The binder covers a mixed surface on a lipocalin-like domain-containing protein from Puia: a patch of tyrosines and leucine, an aspartate-bearing loop that runs through valines and prolines into a short helix, and a neighbouring loop containing a cysteine. All structures and binding outcomes here are computed, not measured.

Target sequence: MLVICIAISCSKNNGNGNNNNNADSALIKTNLIVLSAWKYDTSGLDTNNSFTITQGGDTTVVPPCERDDSWTFASNNTGTVNTGTKHCTVGEAQTSSFTWSLSTDTKTLKASFNPVLQSGVTILKLDSTHFWVYRDSTYLGVNYRYIVELKH

Starting minibinder, 93 residues: SERRYSSEHLMVRLSDGALLFIYLFYDRSRNTLNVFYGDQQVTVTPTETRGDTSSFRFTIEYRGHRLLIRARVTRDGDRATIDSTVRELSDDD

Mutated residues always belong to the binder, and their contact partners to the target. Each variant builds on the best design so far.

## Variant 1: Y62R

Tyr62, on the binder's sixth strand, rests against target Asp58 and hydrogen-bonds to it. Changing it to arginine tightens the predicted grip, so Y62R is kept. Arg62 forms a salt bridge with Asp58, suggesting that this carboxylate prefers a positive partner to a neutral hydroxyl. Asp58 also gains packing from binder Leu20 and a backbone hydrogen bond with binder Phe21.

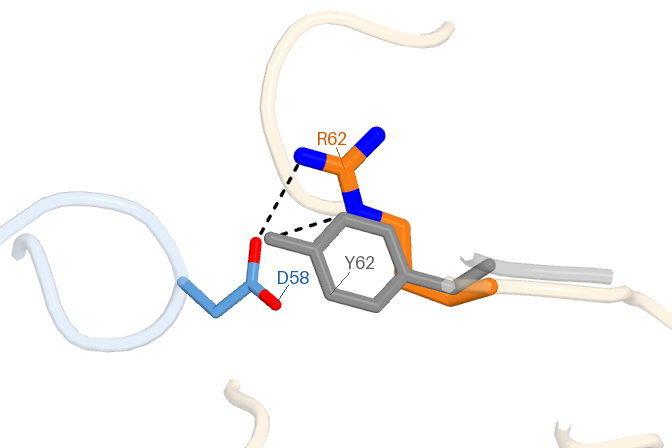
Y62R beside target Asp58, with the old side chain gray, the new one orange and target residues blue. Throughout, dashed lines are the polar contacts of just the one model drawn; only those that persist from model to model count as bonds in the text.

## Variant 2: E2N/R13S/L20Y

Glu2 only grazes the target, Arg13 on the first strand hydrogen-bonds to Tyr139 and Tyr144, and Leu20 on the second leans on Asp58. When E2N/R13S/L20Y is introduced, predicted binding declines. Tyr20 still meets Asp58, but the short Ser13 makes neither hydrogen bond, a plausible source of the loss.

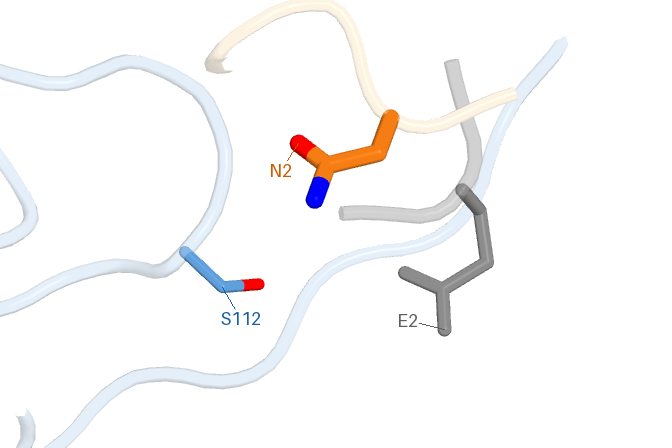
E2N near target Ser112, with the old binder laid onto the new pose.

## Variant 3: R13Y/F21Y/R63M

This replaces Arg13, the loop residue Arg63 that pairs with target Asp58, and Phe21, which sits against Leu45, Thr59, Val61 and Tyr146. The modelled hold is looser than that of the best design so far. Tyr21 gains a hydrogen bond to Tyr146, but that probably cannot repay the lost backbone bonds to Asp58 and Tyr139 and the missing salt bridge.

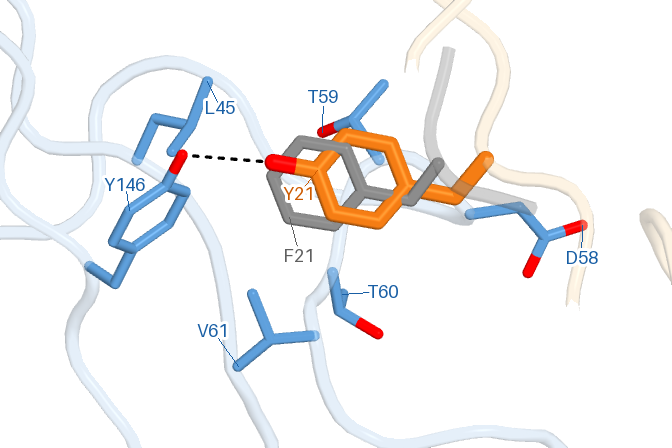
F21Y among target Leu45, Asp58, Thr59, Val61 and Tyr146.

## Variant 4: Y5K/F25L/R62N

Tyr5 brushes the target's Cys88 loop, Phe25 covers Pro63, Cys65 and Cys88, and Arg62 pairs with Asp58. Taking on Y5K/F25L/R62N brings a large predicted loss of binding. No reliable bound arrangement emerges, so contacts cannot explain it, though removing a salt bridge and an aromatic face together may be costly.

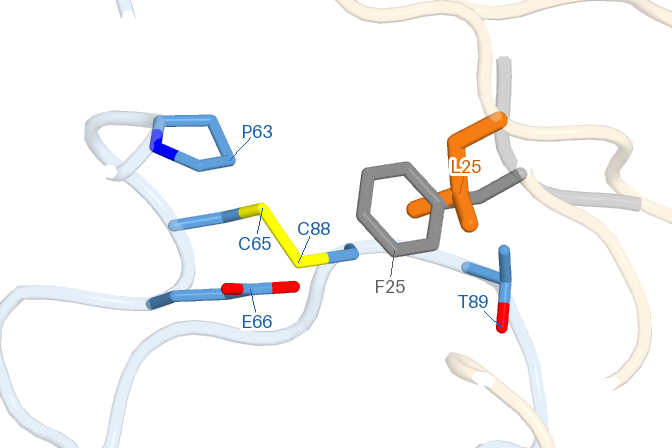
F25L with target Pro63, Cys65 and Cys88.

## Variant 5: F21L

Phe21 projects from the second strand toward target Leu45, Thr59, Val61 and Tyr146. In predicted binding, F21L is an improvement, and it carries forward. Leu21 retains Thr59, Val61 and the backbone bond to Asp58, while binder Met11 now reaches Tyr146. A smaller hydrophobic side chain may let its neighbours settle better.

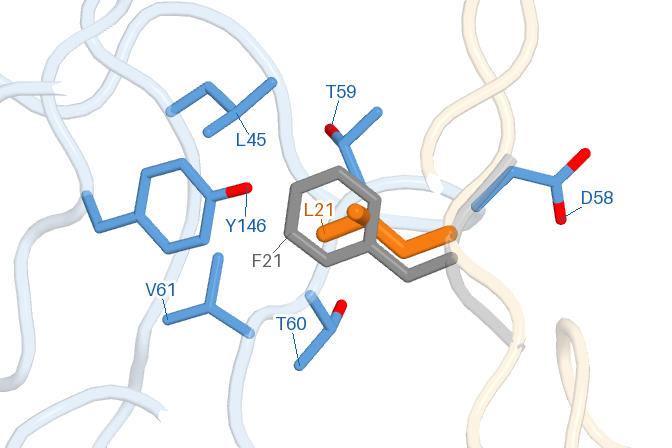
F21L among target Leu45, Asp58, Thr59, Val61 and Tyr146.

## Variant 6: R13Q/L21F/R30T

Arg13 bonds to target Tyr139 and Tyr144, Leu21 meets Thr59 and Val61, and loop residue Arg30 lies against Val90. With these three mutations, the computed grip loosens. Gln13 drops the Tyr144 bond and Thr30 leaves Val90. Phe21 recovers its old contacts, but already looked less suitable than leucine when compared alone.

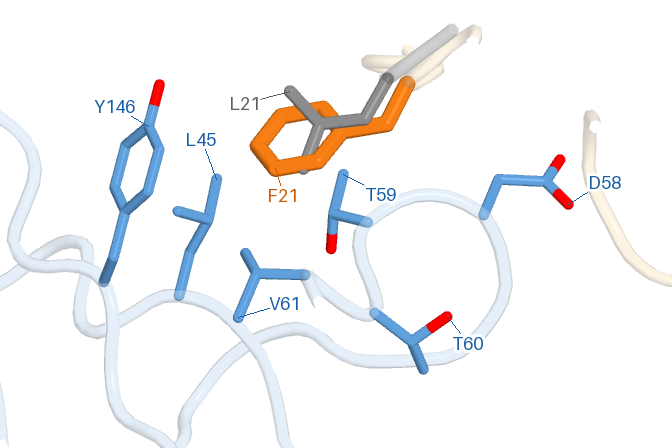
L21F facing target Leu45, Thr59, Val61 and Tyr146.

## Variant 7: L20A

Leu20 rests only on target Asp58. When it is trimmed to alanine, predicted binding declines. Beyond that contact, binder Leu21 loses its backbone bond to Asp58, and binder Arg13 and Leu19 lose their interactions with Tyr144. Leu20 therefore seems to help position the surrounding sheet.

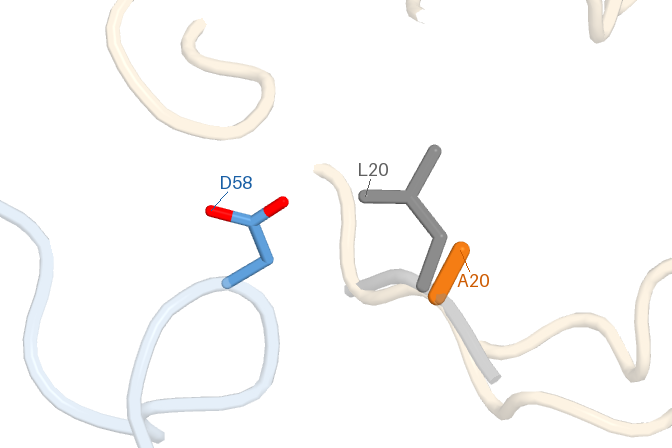
L20A beside target Asp58.

## Variant 8: M11W/L19Y/R30M

Met11 and Leu19, on adjacent strands, share target Tyr139 and Tyr144, while Arg30 touches Val90. This variant's modelled hold is far looser. Met30 keeps Val90 and Trp11 spreads across the tyrosine patch, but Tyr19 is left with glancing contacts and binder Arg13 loses its hydrogen bonds. The larger rings probably crowd each other.

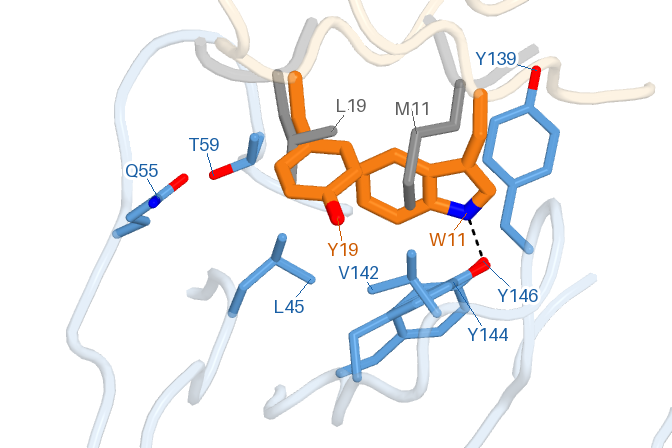
M11W and L19Y around target Leu45, Tyr139, Tyr144 and Tyr146.

## Variant 9: Y23H/F36Y/D39E

Tyr23 touches target Val61, Pro63 and Val116 and bonds to the Val61 backbone. Phe36, on the third strand, covers Pro64 and Cys65, while loop residue Asp39 has no lasting partner. Adopting Y23H/F36Y/D39E improves predicted binding, and all three stay. His23 retains packing against Val61 and Pro63, Tyr36 adds Pro63, and Glu39 forms a salt bridge with Arg67. Glutamate's extra reach is an attractive explanation, though it is not isolated here.

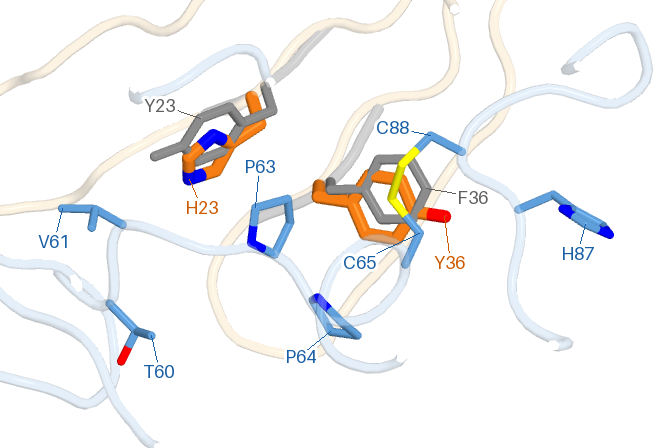
F36Y and Y23H along target Val61, Pro63, Pro64 and Cys65.

## Variant 10: E2K/S7I/L19W

Glu2 skims the target, Ser7 touches Pro115, and Leu19 sits against Tyr139 and Tyr144. In computed binding, E2K/S7I/L19W is a large step backward. Ile7 leaves Pro115, and although Trp19 adds Leu45 and Val142, binder Met11 and Arg13 lose their hydrogen bonds to the tyrosines. The bulky indole may wedge that edge apart.

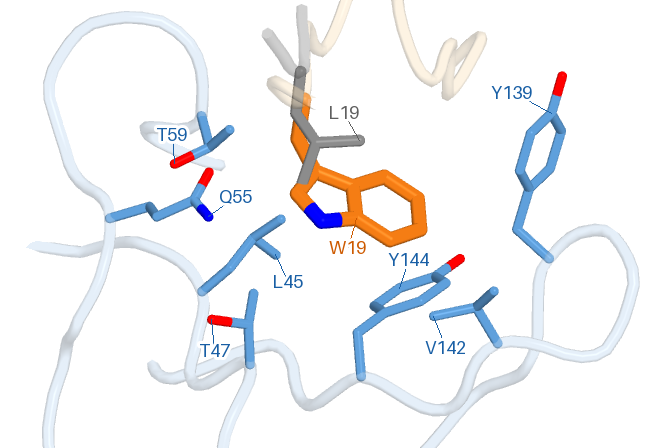
L19W among target Leu45, Tyr139, Val142 and Tyr144.

## Variant 11: E2K/Y5I/L19A

Alongside peripheral Glu2 and Leu19 at the tyrosine patch, this changes loop residue Tyr5, which now bonds to target Glu66 and touches Cys88 and Glu92. The predicted grip loosens. Ile5 keeps only Glu92, and Ala19 falls short of the tyrosines. Either loss could be responsible.

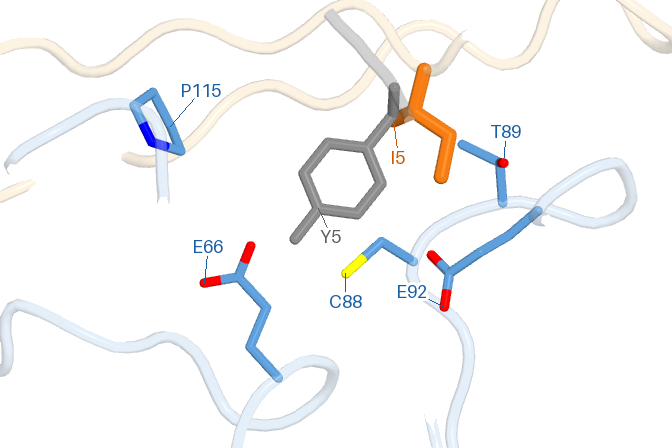
Y5I near target Glu66, Cys88 and Glu92.

## Variant 12: R13K/H23F/F25I

Arg13 bonds to target Tyr139 and Tyr144, His23 meets Val61 and Pro63, and Phe25 spans Pro63, Cys65, Glu66 and Cys88. When R13K/H23F/F25I is introduced, predicted binding improves, and the set is kept. Phe23 adds Val62, whereas Lys13 retains only the backbone bond to Tyr139 and Ile25 only Cys88. A nonpolar ring may suit the valine and proline stretch better, but the credit cannot be divided.

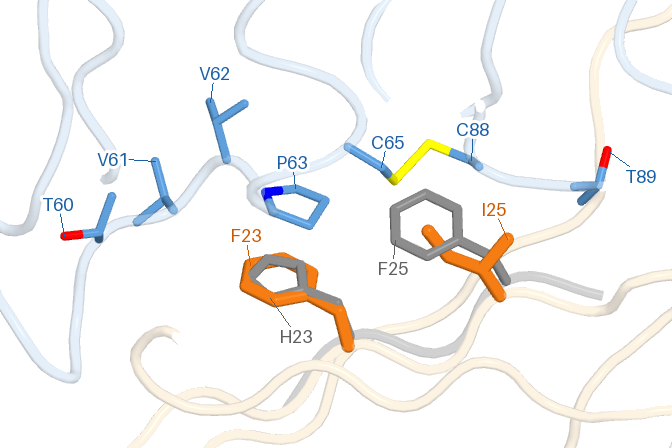
F25I and H23F with target Val61, Val62, Pro63 and Cys88.

## Variant 13: V12Q/I25N/G38S

Ile25 leans on target Cys88, while Val12 grazes Tyr139 and Gly38 grazes Asp58 and Pro64. Against the best design so far, this variant's computed hold is looser. Ser38 gains a hydrogen bond to Asp58, but Asn25 hardly meets Cys88. A polar amide is probably a poor match for that nonpolar spot.

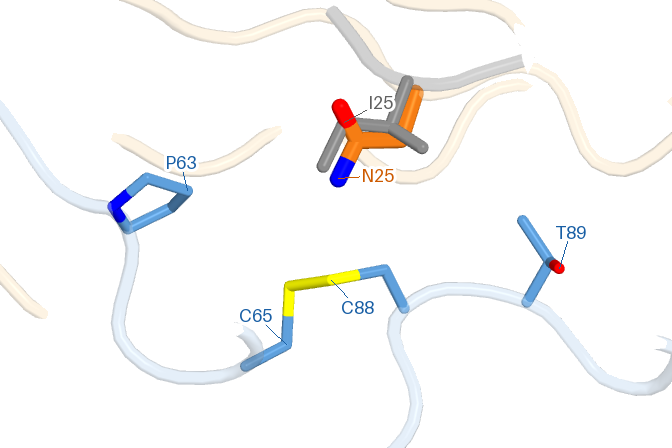
I25N near target Pro63, Cys65, Cys88 and Thr89.

## Variant 14: L19V

Leu19 lies against target Tyr139 and Tyr144. Shortening it to valine brings a predicted loss of binding. Val19 touches Leu45, Thr59 and Tyr144 but gives up Tyr139. This lone mutation suggests that the position needs leucine's reach and shape as well as its hydrophobicity.

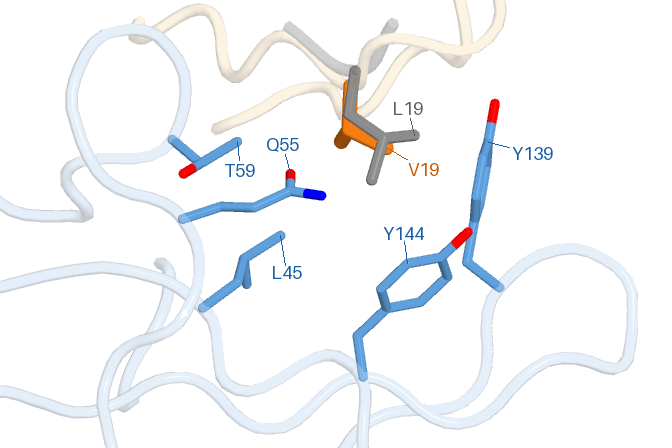
L19V among target Leu45, Thr59, Tyr139 and Tyr144.

## Variant 15: L20K/I25L/Y26R

Along the second strand, Leu20 meets target Asp58, Ile25 meets Cys88, and Tyr26 brushes Thr89. In predicted binding, this trio is a major setback. The binder has no dependable placement, leaving the cause unclear. Placing a positive charge near Asp58 is apparently no guarantee of a gain.

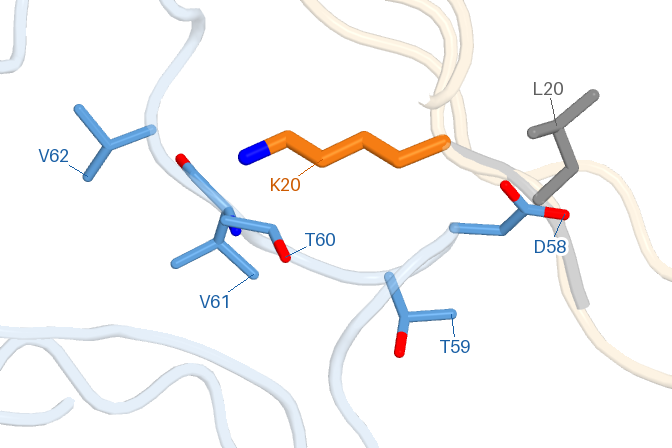
L20K near target Asp58 through Val62, with the variant laid onto the earlier design's pose.

## Variant 16: Y5H/K13H/L19S

Tyr5 contacts target Glu66, Cys88, Thr89 and Glu92, while Lys13 and Leu19 engage the tyrosine patch. Mutating all three loosens the modelled grip. His5 preserves the Glu66 hydrogen bond with less packing, and His13 trades Tyr139 for Tyr144. Ser19 abandons both tyrosines, so lost hydrophobic cover may contribute.

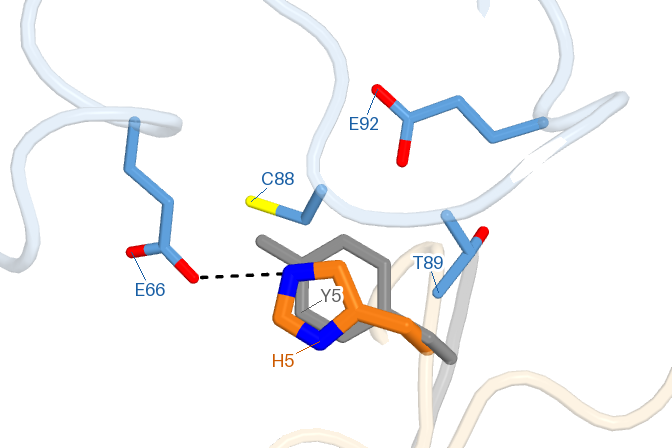
Y5H with target Glu66, Cys88, Thr89 and Glu92.

## Variant 17: E2P/L20V/Y36V

Glu2 is at the fringe, Leu20 touches target Asp58, and Tyr36 covers Pro63, Pro64 and Cys65. With E2P/L20V/Y36V, predicted binding declines sharply. Val20 scarcely reaches Asp58 and Val36 loses Cys65. Both valines may be too short, although these modest contact changes do not fully explain so large a drop.

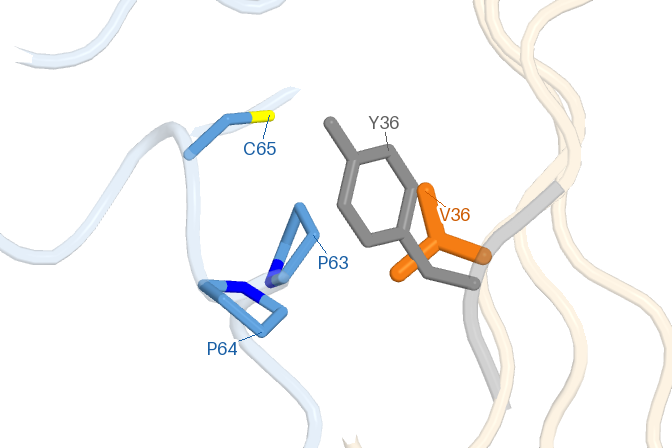
Y36V over target Pro63, Pro64 and Cys65.

## Variant 18: K13R/D27R/E39D

Lys13 bonds to target Tyr139, Asp27 touches Thr89 and bonds to the Val90 backbone, and Glu39 pairs with Arg67. This variant's predicted hold is far looser. The binder shifts, and both bonds and the salt bridge disappear. Arginine's side chain cannot accept a hydrogen bond as Asp27 can, and Asp39 again seems too short for Arg67.

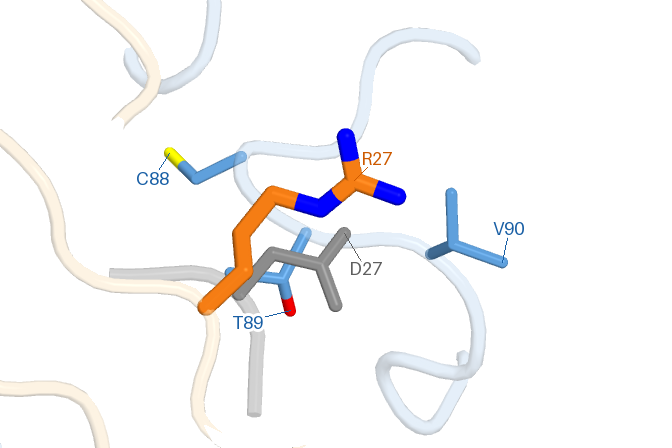
D27R beside target Cys88, Thr89 and Val90.

## What this target wants

The best design overall is variant 12, predicted to bind far better than the start. It carries R13K/F21L/Y23F/F25I/F36Y/D39E/Y62R.

Final sequence: SERRYSSEHLMVKLSDGALLLIFLIYDRSRNTLNVYYGEQQVTVTPTETRGDTSSFRFTIERRGHRLLIRARVTRDGDRATIDSTVRELSDDD

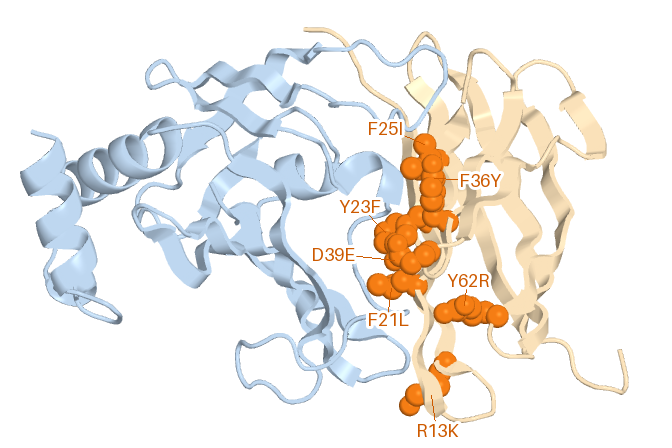
The final complex, with the target pale blue, the binder pale orange and side chains that differ from the start as orange spheres.

The predictions favor medium-sized hydrophobic side chains against the target's tyrosine patch and Asp58 loop: binder Met11, Leu19, Leu20 and Leu21. Each leucine is supported by a single-mutation comparison. Along the target's valines, prolines and cysteines, they favor aromatic Phe23 and Tyr36 with branched Ile25, though that evidence comes from combined mutations.

Around this core, the favored polar pairings are binder Arg62 and Arg63 with target Asp58, Glu39 with target Arg67, Tyr5 with target Glu66, and Asp27 with the target's Val90 backbone. The predictions argue against enlarging or shrinking binder Leu19, shortening Leu20, or making position 25 polar. They also warn against added bulk that gains contacts at the expense of the backbone hydrogen bonds from binder positions 11, 13 and 21.